# Reading the interface of a minibinder against a RelE-family toxin

The starting design is a 63-residue minibinder that lays its first and third helices against a largely helical patch of its target, the RelE-family toxin of a toxin-antitoxin system from Prevotellaceae.

Target sequence: METEIRLLIPTEEFNDFYERLSDRVKSKYDYVMSIMATQYVVSEKFVKHLEGTDFYEMRVSISSNEYRTVIFAIDGDNFMSSKRIVLLGSFLKKDTKQYKIEINKSSQILDKWRKIYVEDK

Starting design: MEELDRDDEEFDRAQEEFERLRKELGESPEGYLLAAIILFERNGPTREAIVFLRRQIRRYLSQ

Co-folded model of the target and the binder:
């Protein structure tokens, strides 16, 4: 049984998206999340830096669909070195033009998430 | 690079096998769970087999 080296922290927005997915897609999400949680080196097939930003994307490919979830590495210089990853906004990729909007949404989600955790702690 | 690409393909194959088993065993929570158990027995404790088993256990317990 593999040791978890990264904690994946879902936001409310991620959970809302995930719960609406079909069982088939949820299974693939769980598979990719298991890789992210247990593997020090993760292929760009599953996690890629979003150039020009501090965000990464989790990449879930299934049945000719390309799902994306914007993620943020809280406590490292990069995804690889971070022990905690926040899961932010999610979308089905249709067009690369979506990234600007979805990155902006995820920045707002992260700001909201930070306020909740700072105020509660 | 080559081993990580193989992992993704292995998941897709396991999912198709799981879905075939599900169809044979019925669309009930019991059928889903049994399909996941058989997949685990056939493939061993691979990441994909564990994913399917955990999901079907959670589904079964939440009914």
């Amino acid at each position: 049984m593999e040791t978890e080296i990264r904690l994946l922290i879902p936001t409310e927005e991620f959970n809302d998206f995930y719960e609406r997915l079909s069982d088939r897609v949820k299974s693939k999400y769980d598979y990719v999340m298991s890789i992210m949680a247990t593997q020090y080196v993760v292929s760009e097939k599953f996690v890629k830096h979003l150039e020009g930003t501090d965000f990464y994307e989790m990449r879930v490919s299934i049945s000719s669909n390309e799902y994306r979830t914007v993620i943020f590495a809280i406590d490292g210089d990069n995804f690889m070195s971070s022990k905690r990853i926040v899961l932010l906004g999610s979308f089905l990729k249709k067009d690369t033009k979506q990234y600007k909007i979805e990155i902006n949404k995820s920045s707002q989600i992260l700001d909201k998430w930070r306020k909740i955790y700072v105020e509660d702690k | 690079m080559e081993e990580l690409d193989r992992d993704d393909e292995e998941f897709d194959r396991a999912q198709e096998e799981f879905e075939r088993l599900r169809k044979e065993l019925g669309e009930s929570p019991e059928g889903y769970l049994l399909a996941a158990i058989i997949l685990f027995e056939r493939n061993g404790p691979t990441r994909e087999a564990i994913v399917f088993l955990r999901r079907q256990i959670r589904r079964y317990l939440s009914q």

From binder helix 1, Phe11 rests among the target's Ser27, Lys28 and Tyr31, while acidic side chains pair with target Arg24, Lys28 and Lys45. From helix 3, the binder's Arg47, Arg55 and Arg59 reach toward the target's acidic Glu2, Asp23 and Asp30. Every structure and binding outcome here is predicted, and none is measured.

Each variant makes one swap in the binder and is compared with the best design so far.

## 1. Asp8→Val

What does Asp8→Val do in helix 1? Predicted affinity is far lower, and the starting design stays.

The aspartate forms salt bridges with target Lys28 and Lys45 and lies against Phe46. With valine, the binder cannot be placed reliably, so there are no new contacts to read. A pair of lysines probably needs a negative partner, which valine cannot supply.

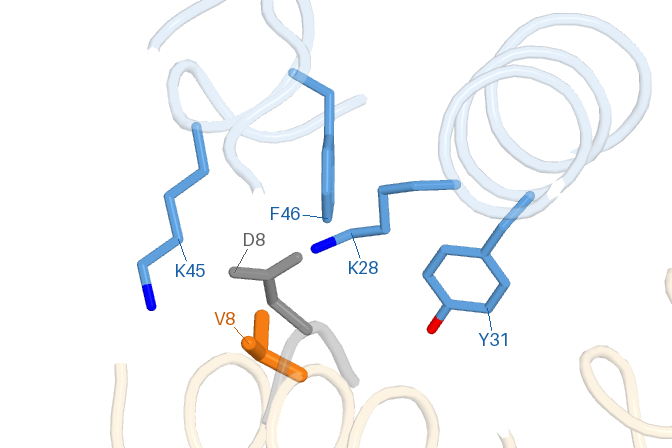
Asp8→Val near target Lys28, Tyr31, Lys45 and Phe46, with the old side chain gray, the new one orange and target residues blue. The close-ups each come from a single predicted structure, whose polar contacts are dashed; only those that persist from model to model count as bonds in the text.

## 2. Asp7→Gln

How does the neighboring swap, Asp7→Gln, fare? It ranks better and is carried forward.

The aspartate offers only a backbone hydrogen bond to target Tyr31. Glutamine keeps it, settles against target Tyr31, Ile35 and Phe46, and hydrogen-bonds to Gln39. A longer, neutral side chain seems to suit this nonpolar patch with its polar edge.

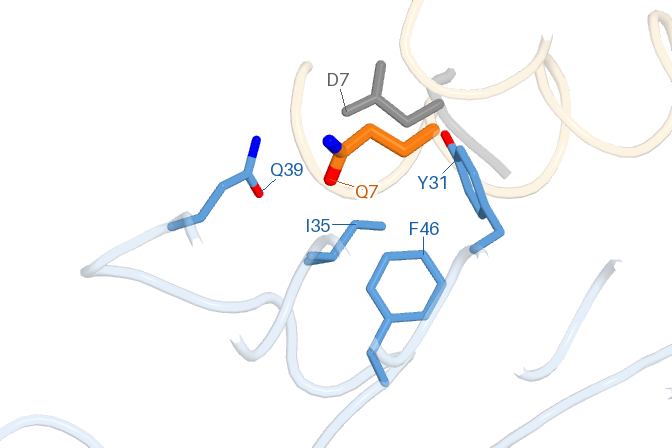
Asp7→Gln beside target Tyr31, Ile35, Gln39 and Phe46.

## 3. Arg55→Val

What follows from Arg55→Val in helix 3? The swap is predicted to diminish binding and is dropped.

Arginine forms salt bridges with target Asp23 and Asp30 and hydrogen bonds with Tyr18 and Ser27. Valine touches only target Tyr31. The whole binder shifts, and its Gln7 loses contact with target Ile35 and Phe46, suggesting that the arginine helps position the helices.

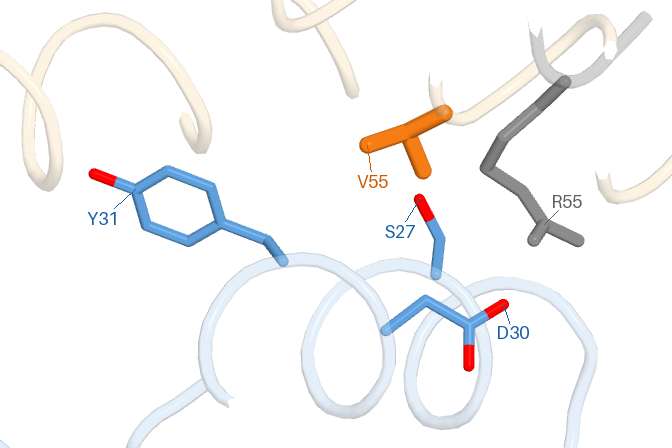
Arg55→Val with target Ser27, Asp30 and Tyr31, the old binder superimposed on the new pose.

## 4. Leu4→Ala

Near the start of helix 1, what comes of Leu4→Ala? Predicted affinity is higher, so Ala4 joins Gln7 in the best design so far.

Leucine at this stage touches target Val41, whereas alanine sits against target Lys45. The binder's Asp5 and Asp8 gain salt bridges to that lysine, although some nonpolar contacts elsewhere lapse. The smaller side chain may let these acids approach it.

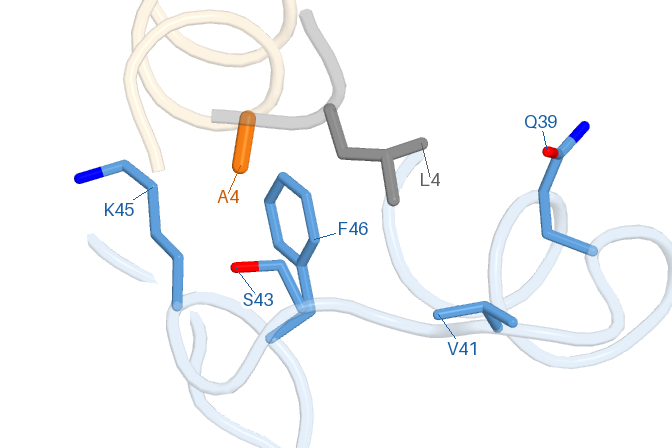
Leu4→Ala among target Gln39, Val41, Ser43, Lys45 and Phe46.

## 5. Gln7→Tyr

How does an aromatic ring do, in Gln7→Tyr? The variant ranks worse, and glutamine stays.

Tyrosine keeps the backbone hydrogen bond to target Tyr31 and the contact with Phe46, and adds packing against Tyr31 and Ile35. Farther along the helix, however, binder Asp12 loses its salt bridge to target Lys28, and binder Gln15 its hydrogen bond to the backbone of target Arg24. Fitting the ring may cost more than it gains.

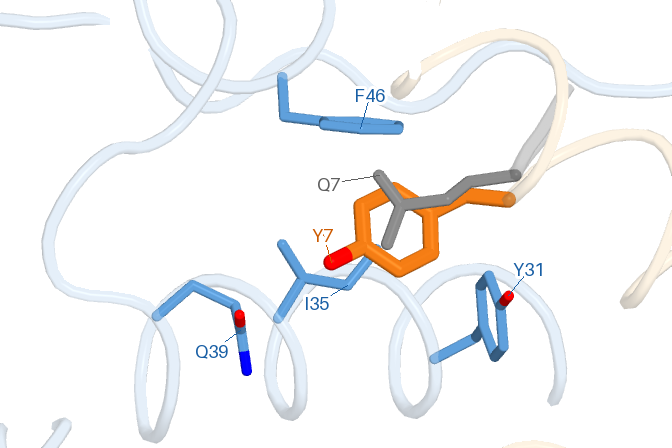
Gln7→Tyr beside target Tyr31, Ile35, Gln39 and Phe46.

## 6. Arg55→Tyr

And the same ring in helix 3, as Arg55→Tyr? This is predicted to be severely damaging and is left behind.

Tyrosine hydrogen-bonds to target Asp23 and leans on Lys26, but arginine's salt bridges and its bonds to target Tyr18 and Ser27 are gone. A rigid, neutral ring appears a poor substitute for a flexible cation between aspartates.

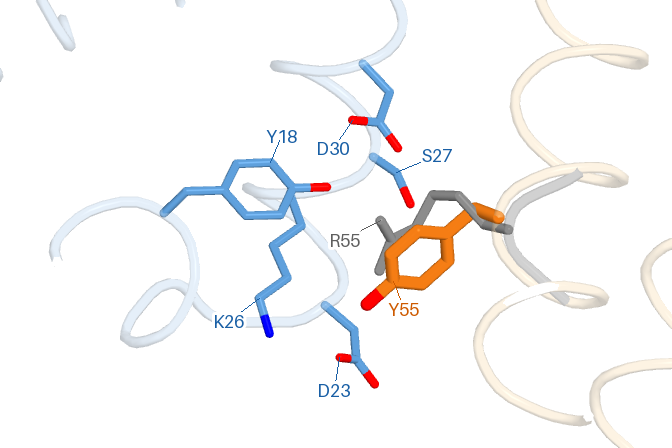
Arg55→Tyr with target Tyr18, Asp23, Lys26, Ser27 and Asp30.

## 7. Phe11→His

What happens when Phe11→His exchanges one ring for another in helix 1? The variant ranks far worse, so phenylalanine remains.

Phenylalanine nestles against target Ser27, Lys28 and Tyr31, while histidine yields no dependable model of the complex. Being smaller and more polar, it probably covers the tyrosine ring and the lysine's hydrocarbon stem less well.

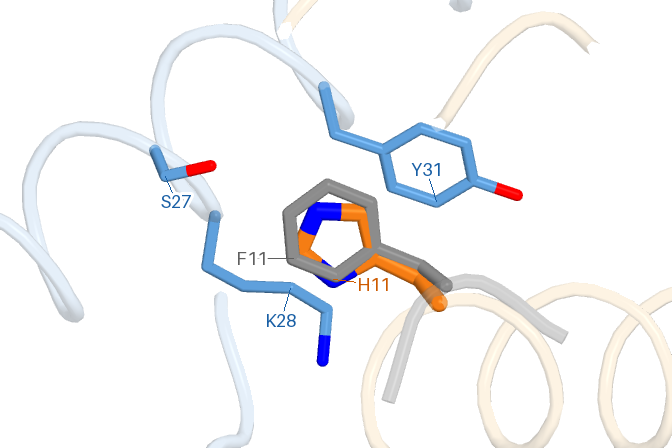
Phe11→His near target Ser27, Lys28 and Tyr31.

## 8. Arg47→Tyr

Where does Arg47→Tyr, in helix 3, leave the design? Its predicted affinity is much lower, and the swap is discarded.

Arginine pairs with target Glu2, lies along Tyr31 and Ile35, and hydrogen-bonds to Ser34 and Thr38. Tyrosine engages only Glu2, through packing and a hydrogen bond. Binder Arg55 also loses its salt bridge to target Asp23, so the disturbance seems to spread along the helix.

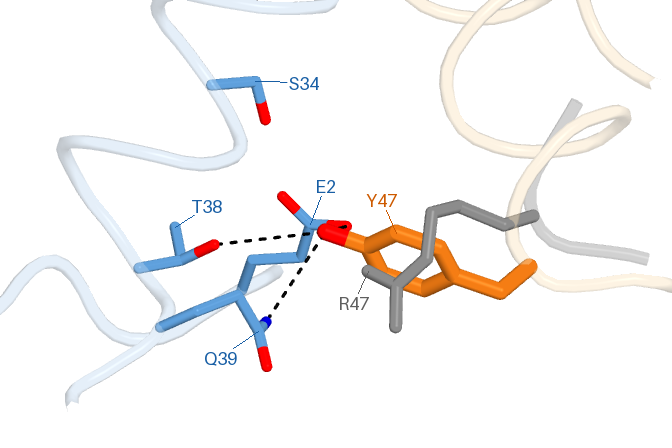
Arg47→Tyr with target Glu2, Ser34, Thr38 and Gln39, the old binder overlaid on the new pose.

## 9. Gln15→Glu

What does adding a charge to helix 1 with Gln15→Glu do? It is computed to be strongly unfavorable and is not kept.

Glutamine hydrogen-bonds to the backbone of target Arg24. Glutamate instead forms a salt bridge with that arginine's side chain, while binder Glu19 loses its own bridge to it. The likely net effect is to move an existing charge pair and sacrifice a backbone bond.

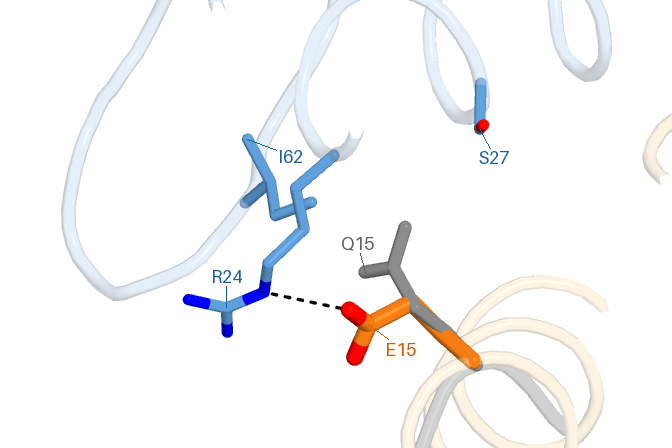
Gln15→Glu near target Arg24, Ser27 and Ile62.

## 10. Gln7→Ala

How does trimming a side chain with Gln7→Ala turn out? Predicted affinity is lower, and glutamine is retained.

The backbone hydrogen bond to target Tyr31 survives, as it needs no particular side chain, but the contact with target Phe46 disappears. A methyl group is presumably too short to reach across this patch.

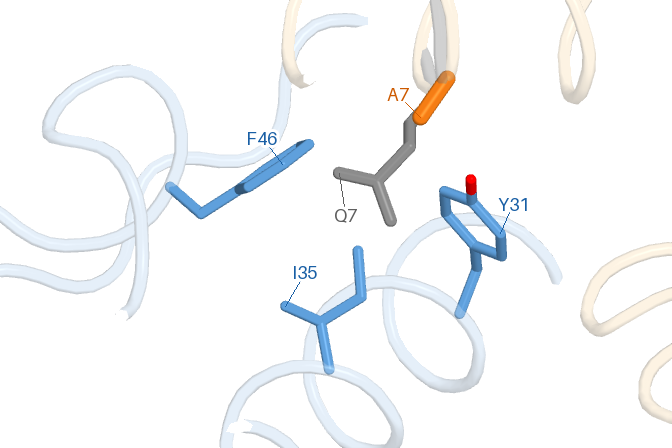
Gln7→Ala beside target Tyr31, Ile35 and Phe46.

## 11. Phe11→Gln

What is the effect of Phe11→Gln? It is predicted to diminish binding sharply and is set aside.

The phenyl ring's fit against target Ser27, Lys28 and Tyr31 gives way to an uncertain placement of the binder. As with histidine, the loss of a broad nonpolar face is a plausible cause.

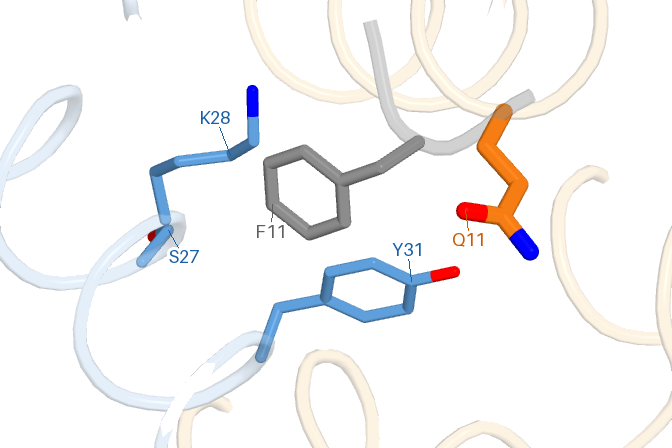
Phe11→Gln with target Ser27, Lys28 and Tyr31, the variant superimposed on the earlier design's pose.

## 12. Arg59→Lys

Near the end of helix 3, how does Arg59→Lys compare? It ranks worse, so arginine stays.

Both side chains form a salt bridge with target Asp23, and the contacts do not explain the difference. Keeping a charge does not guarantee the same predicted affinity.

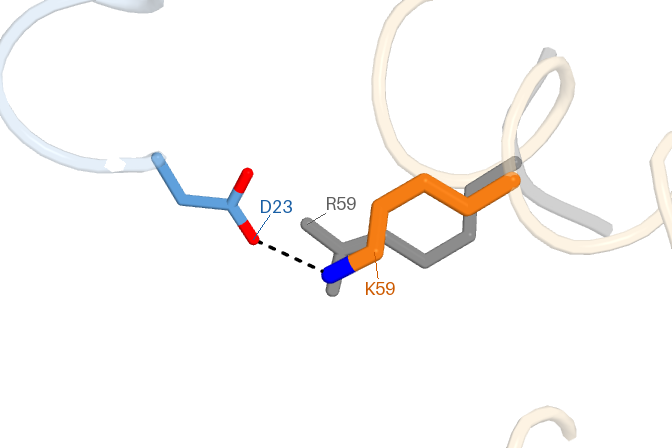
Arg59→Lys opposite target Asp23.

## 13. Phe11→Asp

What about an acid, with Phe11→Asp? Predicted affinity is far lower, and the swap is dropped.

Without the ring against target Ser27, Lys28 and Tyr31, the binder again has no trustworthy position. Aspartate could in principle pair with the lysine, but this site appears to value nonpolar cover above charge.

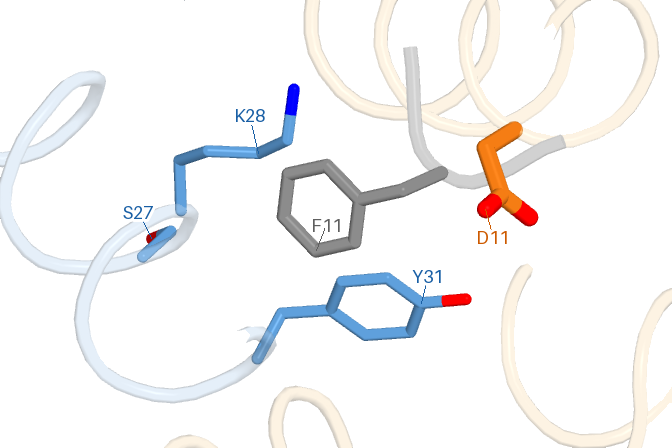
Phe11→Asp with target Ser27, Lys28 and Tyr31, the variant overlaid on the earlier design's pose.

## 14. Glu48→Ala

How does Glu48→Ala play out in helix 3? It is predicted to boost binding greatly, and the best design so far now carries Ala4, Gln7 and Ala48.

Both glutamate and alanine touch target Tyr31, so the visible changes lie elsewhere. Binder Gln7 regains its packing against that tyrosine and its hydrogen bond to target Gln39. Binder Gln15 adds a bond to target Arg24, while binder Asp12 loses its bridge to target Lys28. Removing a water-seeking carboxylate from beside the ring may let the helices seat more comfortably.

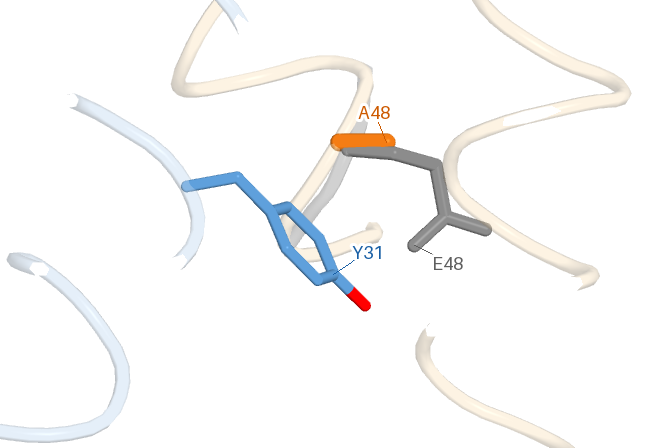
Glu48→Ala next to target Tyr31.

## 15. Arg47→Thr

One position earlier, what does Arg47→Thr bring? The variant ranks far worse and goes no further.

Threonine still touches target Tyr31 but gives up the salt bridge to Glu2 and the hydrogen bonds to Ser34, Thr38 and Gln39. Although polar, it probably lacks both the reach and the charge to link these target residues.

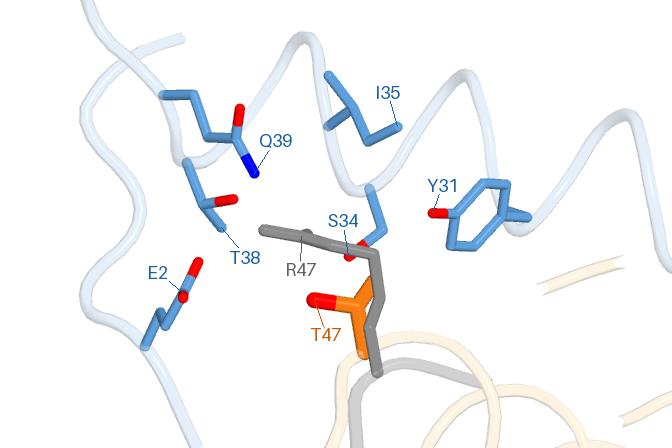
Arg47→Thr among target Glu2, Tyr31, Ser34, Ile35, Thr38 and Gln39.

## 16. Asp5→Trp

Back in helix 1, what results from Asp5→Trp? The swap is computed to be unfavorable, and aspartate remains.

The salt bridge to target Lys45 is lost, and tryptophan finds no lasting contact in exchange. Binder Asp12 recovers its bridge to target Lys28, apparently too little to compensate.

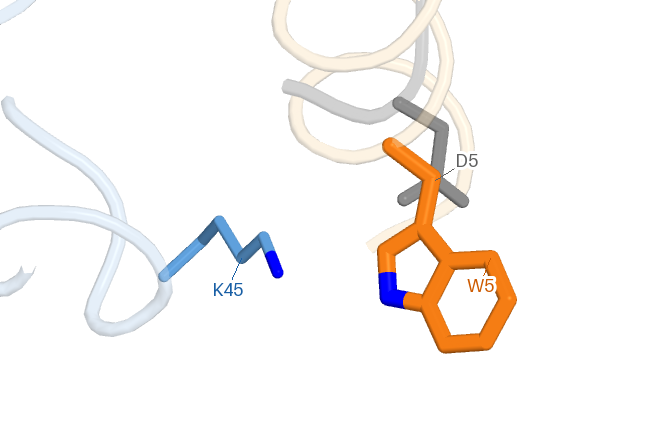
Asp5→Trp near target Lys45.

## 17. Arg55→Glu

What happens when Arg55→Glu reverses a charge? Predicted affinity is lower, so the design keeps arginine.

Glutamate still touches and hydrogen-bonds to target Ser27, but it loses the salt bridges to Asp23 and Asp30 and puts a negative charge close to the latter. Repulsion may contribute, though the missing positive charge is what it shares with valine and tyrosine here.

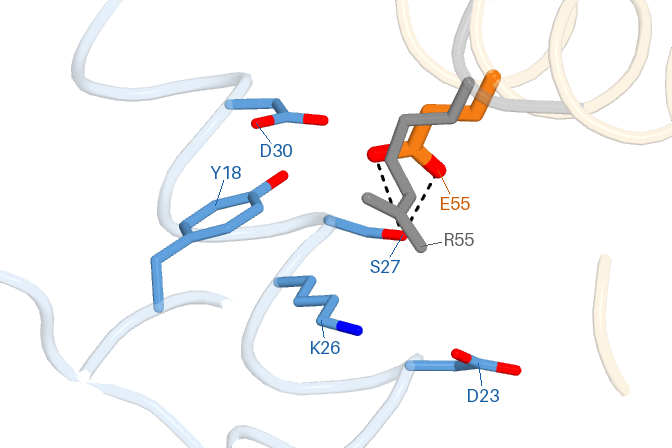
Arg55→Glu with target Tyr18, Asp23, Lys26, Ser27 and Asp30.

## 18. Arg47→Pro

How does the design respond to Arg47→Pro? The swap is predicted to be highly damaging and is not adopted.

Proline only grazes target Tyr31 and replaces none of arginine's polar bonds. Binder Gln7 also loses its hold on target Gln39 and Phe46. Proline can strain a helix, but tyrosine and threonine also rank far worse here, making the lost arginine network the simpler inference.

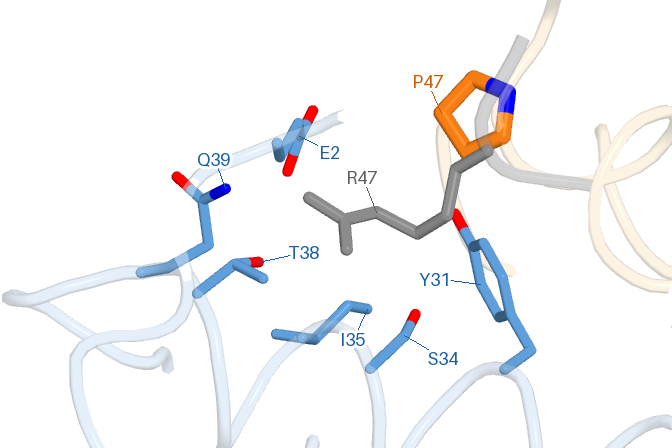
Arg47→Pro among target Glu2, Tyr31, Ser34, Ile35, Thr38 and Gln39.

## 19. Gln7→Ser

What does a shorter polar side chain do, in Gln7→Ser? It ranks worse, and glutamine holds its place.

Serine keeps the backbone bond to target Tyr31 and adds a side-chain hydrogen bond to it. It gives up the packing against target Tyr31, Ile35 and Phe46 and the bond to Gln39, which suggests that length matters alongside polarity.

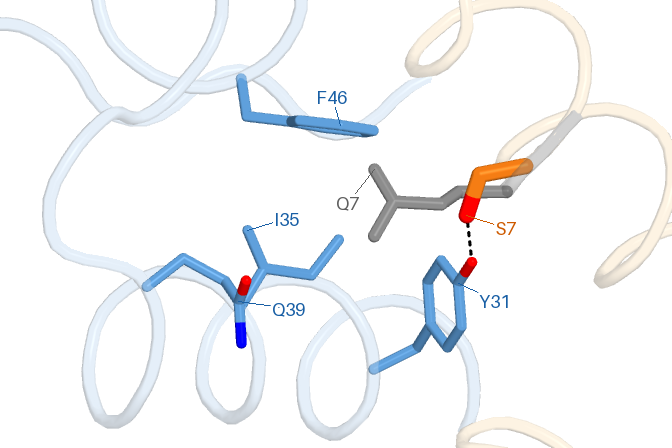
Gln7→Ser beside target Tyr31, Ile35, Gln39 and Phe46.

## The resulting design and what the target asks for

The best design overall carries Leu4→Ala + Asp7→Gln + Glu48→Ala. It ranks far better than the start, and its interface is predicted with confidence.

Final sequence: MEEADRQDEEFDRAQEEFERLRKELGESPEGYLLAAIILFERNGPTRAAIVFLRRQIRRYLSQ

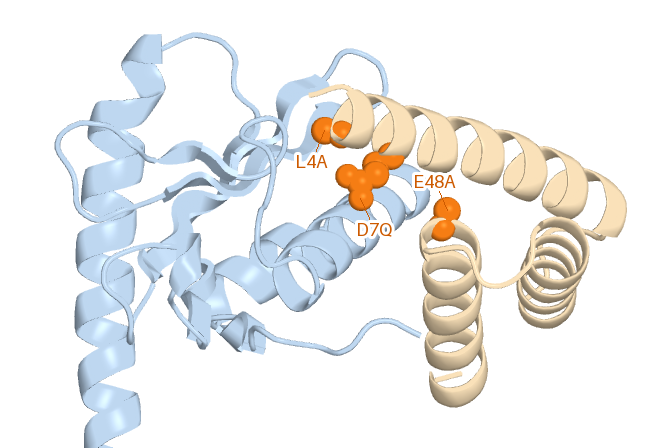
The whole final complex, with the target pale blue, the binder pale orange and side chains that differ from the start as orange spheres.

The predictions favor a nonpolar center around target Tyr31. At binder position 11 they prefer phenylalanine by a wide margin to histidine, glutamine or aspartate. Position 48 does much better with alanine than glutamate, and position 7 does best with glutamine, which can lie across target Ile35 and Phe46 and still bond to Gln39.

Around that center, they favor matched charges and hydrogen bonds. In binder helix 1, Asp8 and, less strongly, Asp5 suit the target's lysines, with a small Ala4 nearby, while neutral Gln15 suits the backbone of target Arg24. In helix 3 they favor arginine at position 47 for the target's Glu2, Ser34 and Thr38, at 55 for its Asp23 and Asp30, and at 59, even over lysine, for its Asp23.

They weigh against replacing these arginines, making position 11 polar, removing the acids at 5 and 8, or adding one at 15. They also favor judging a swap across the whole interface, since a new local contact can come with losses elsewhere.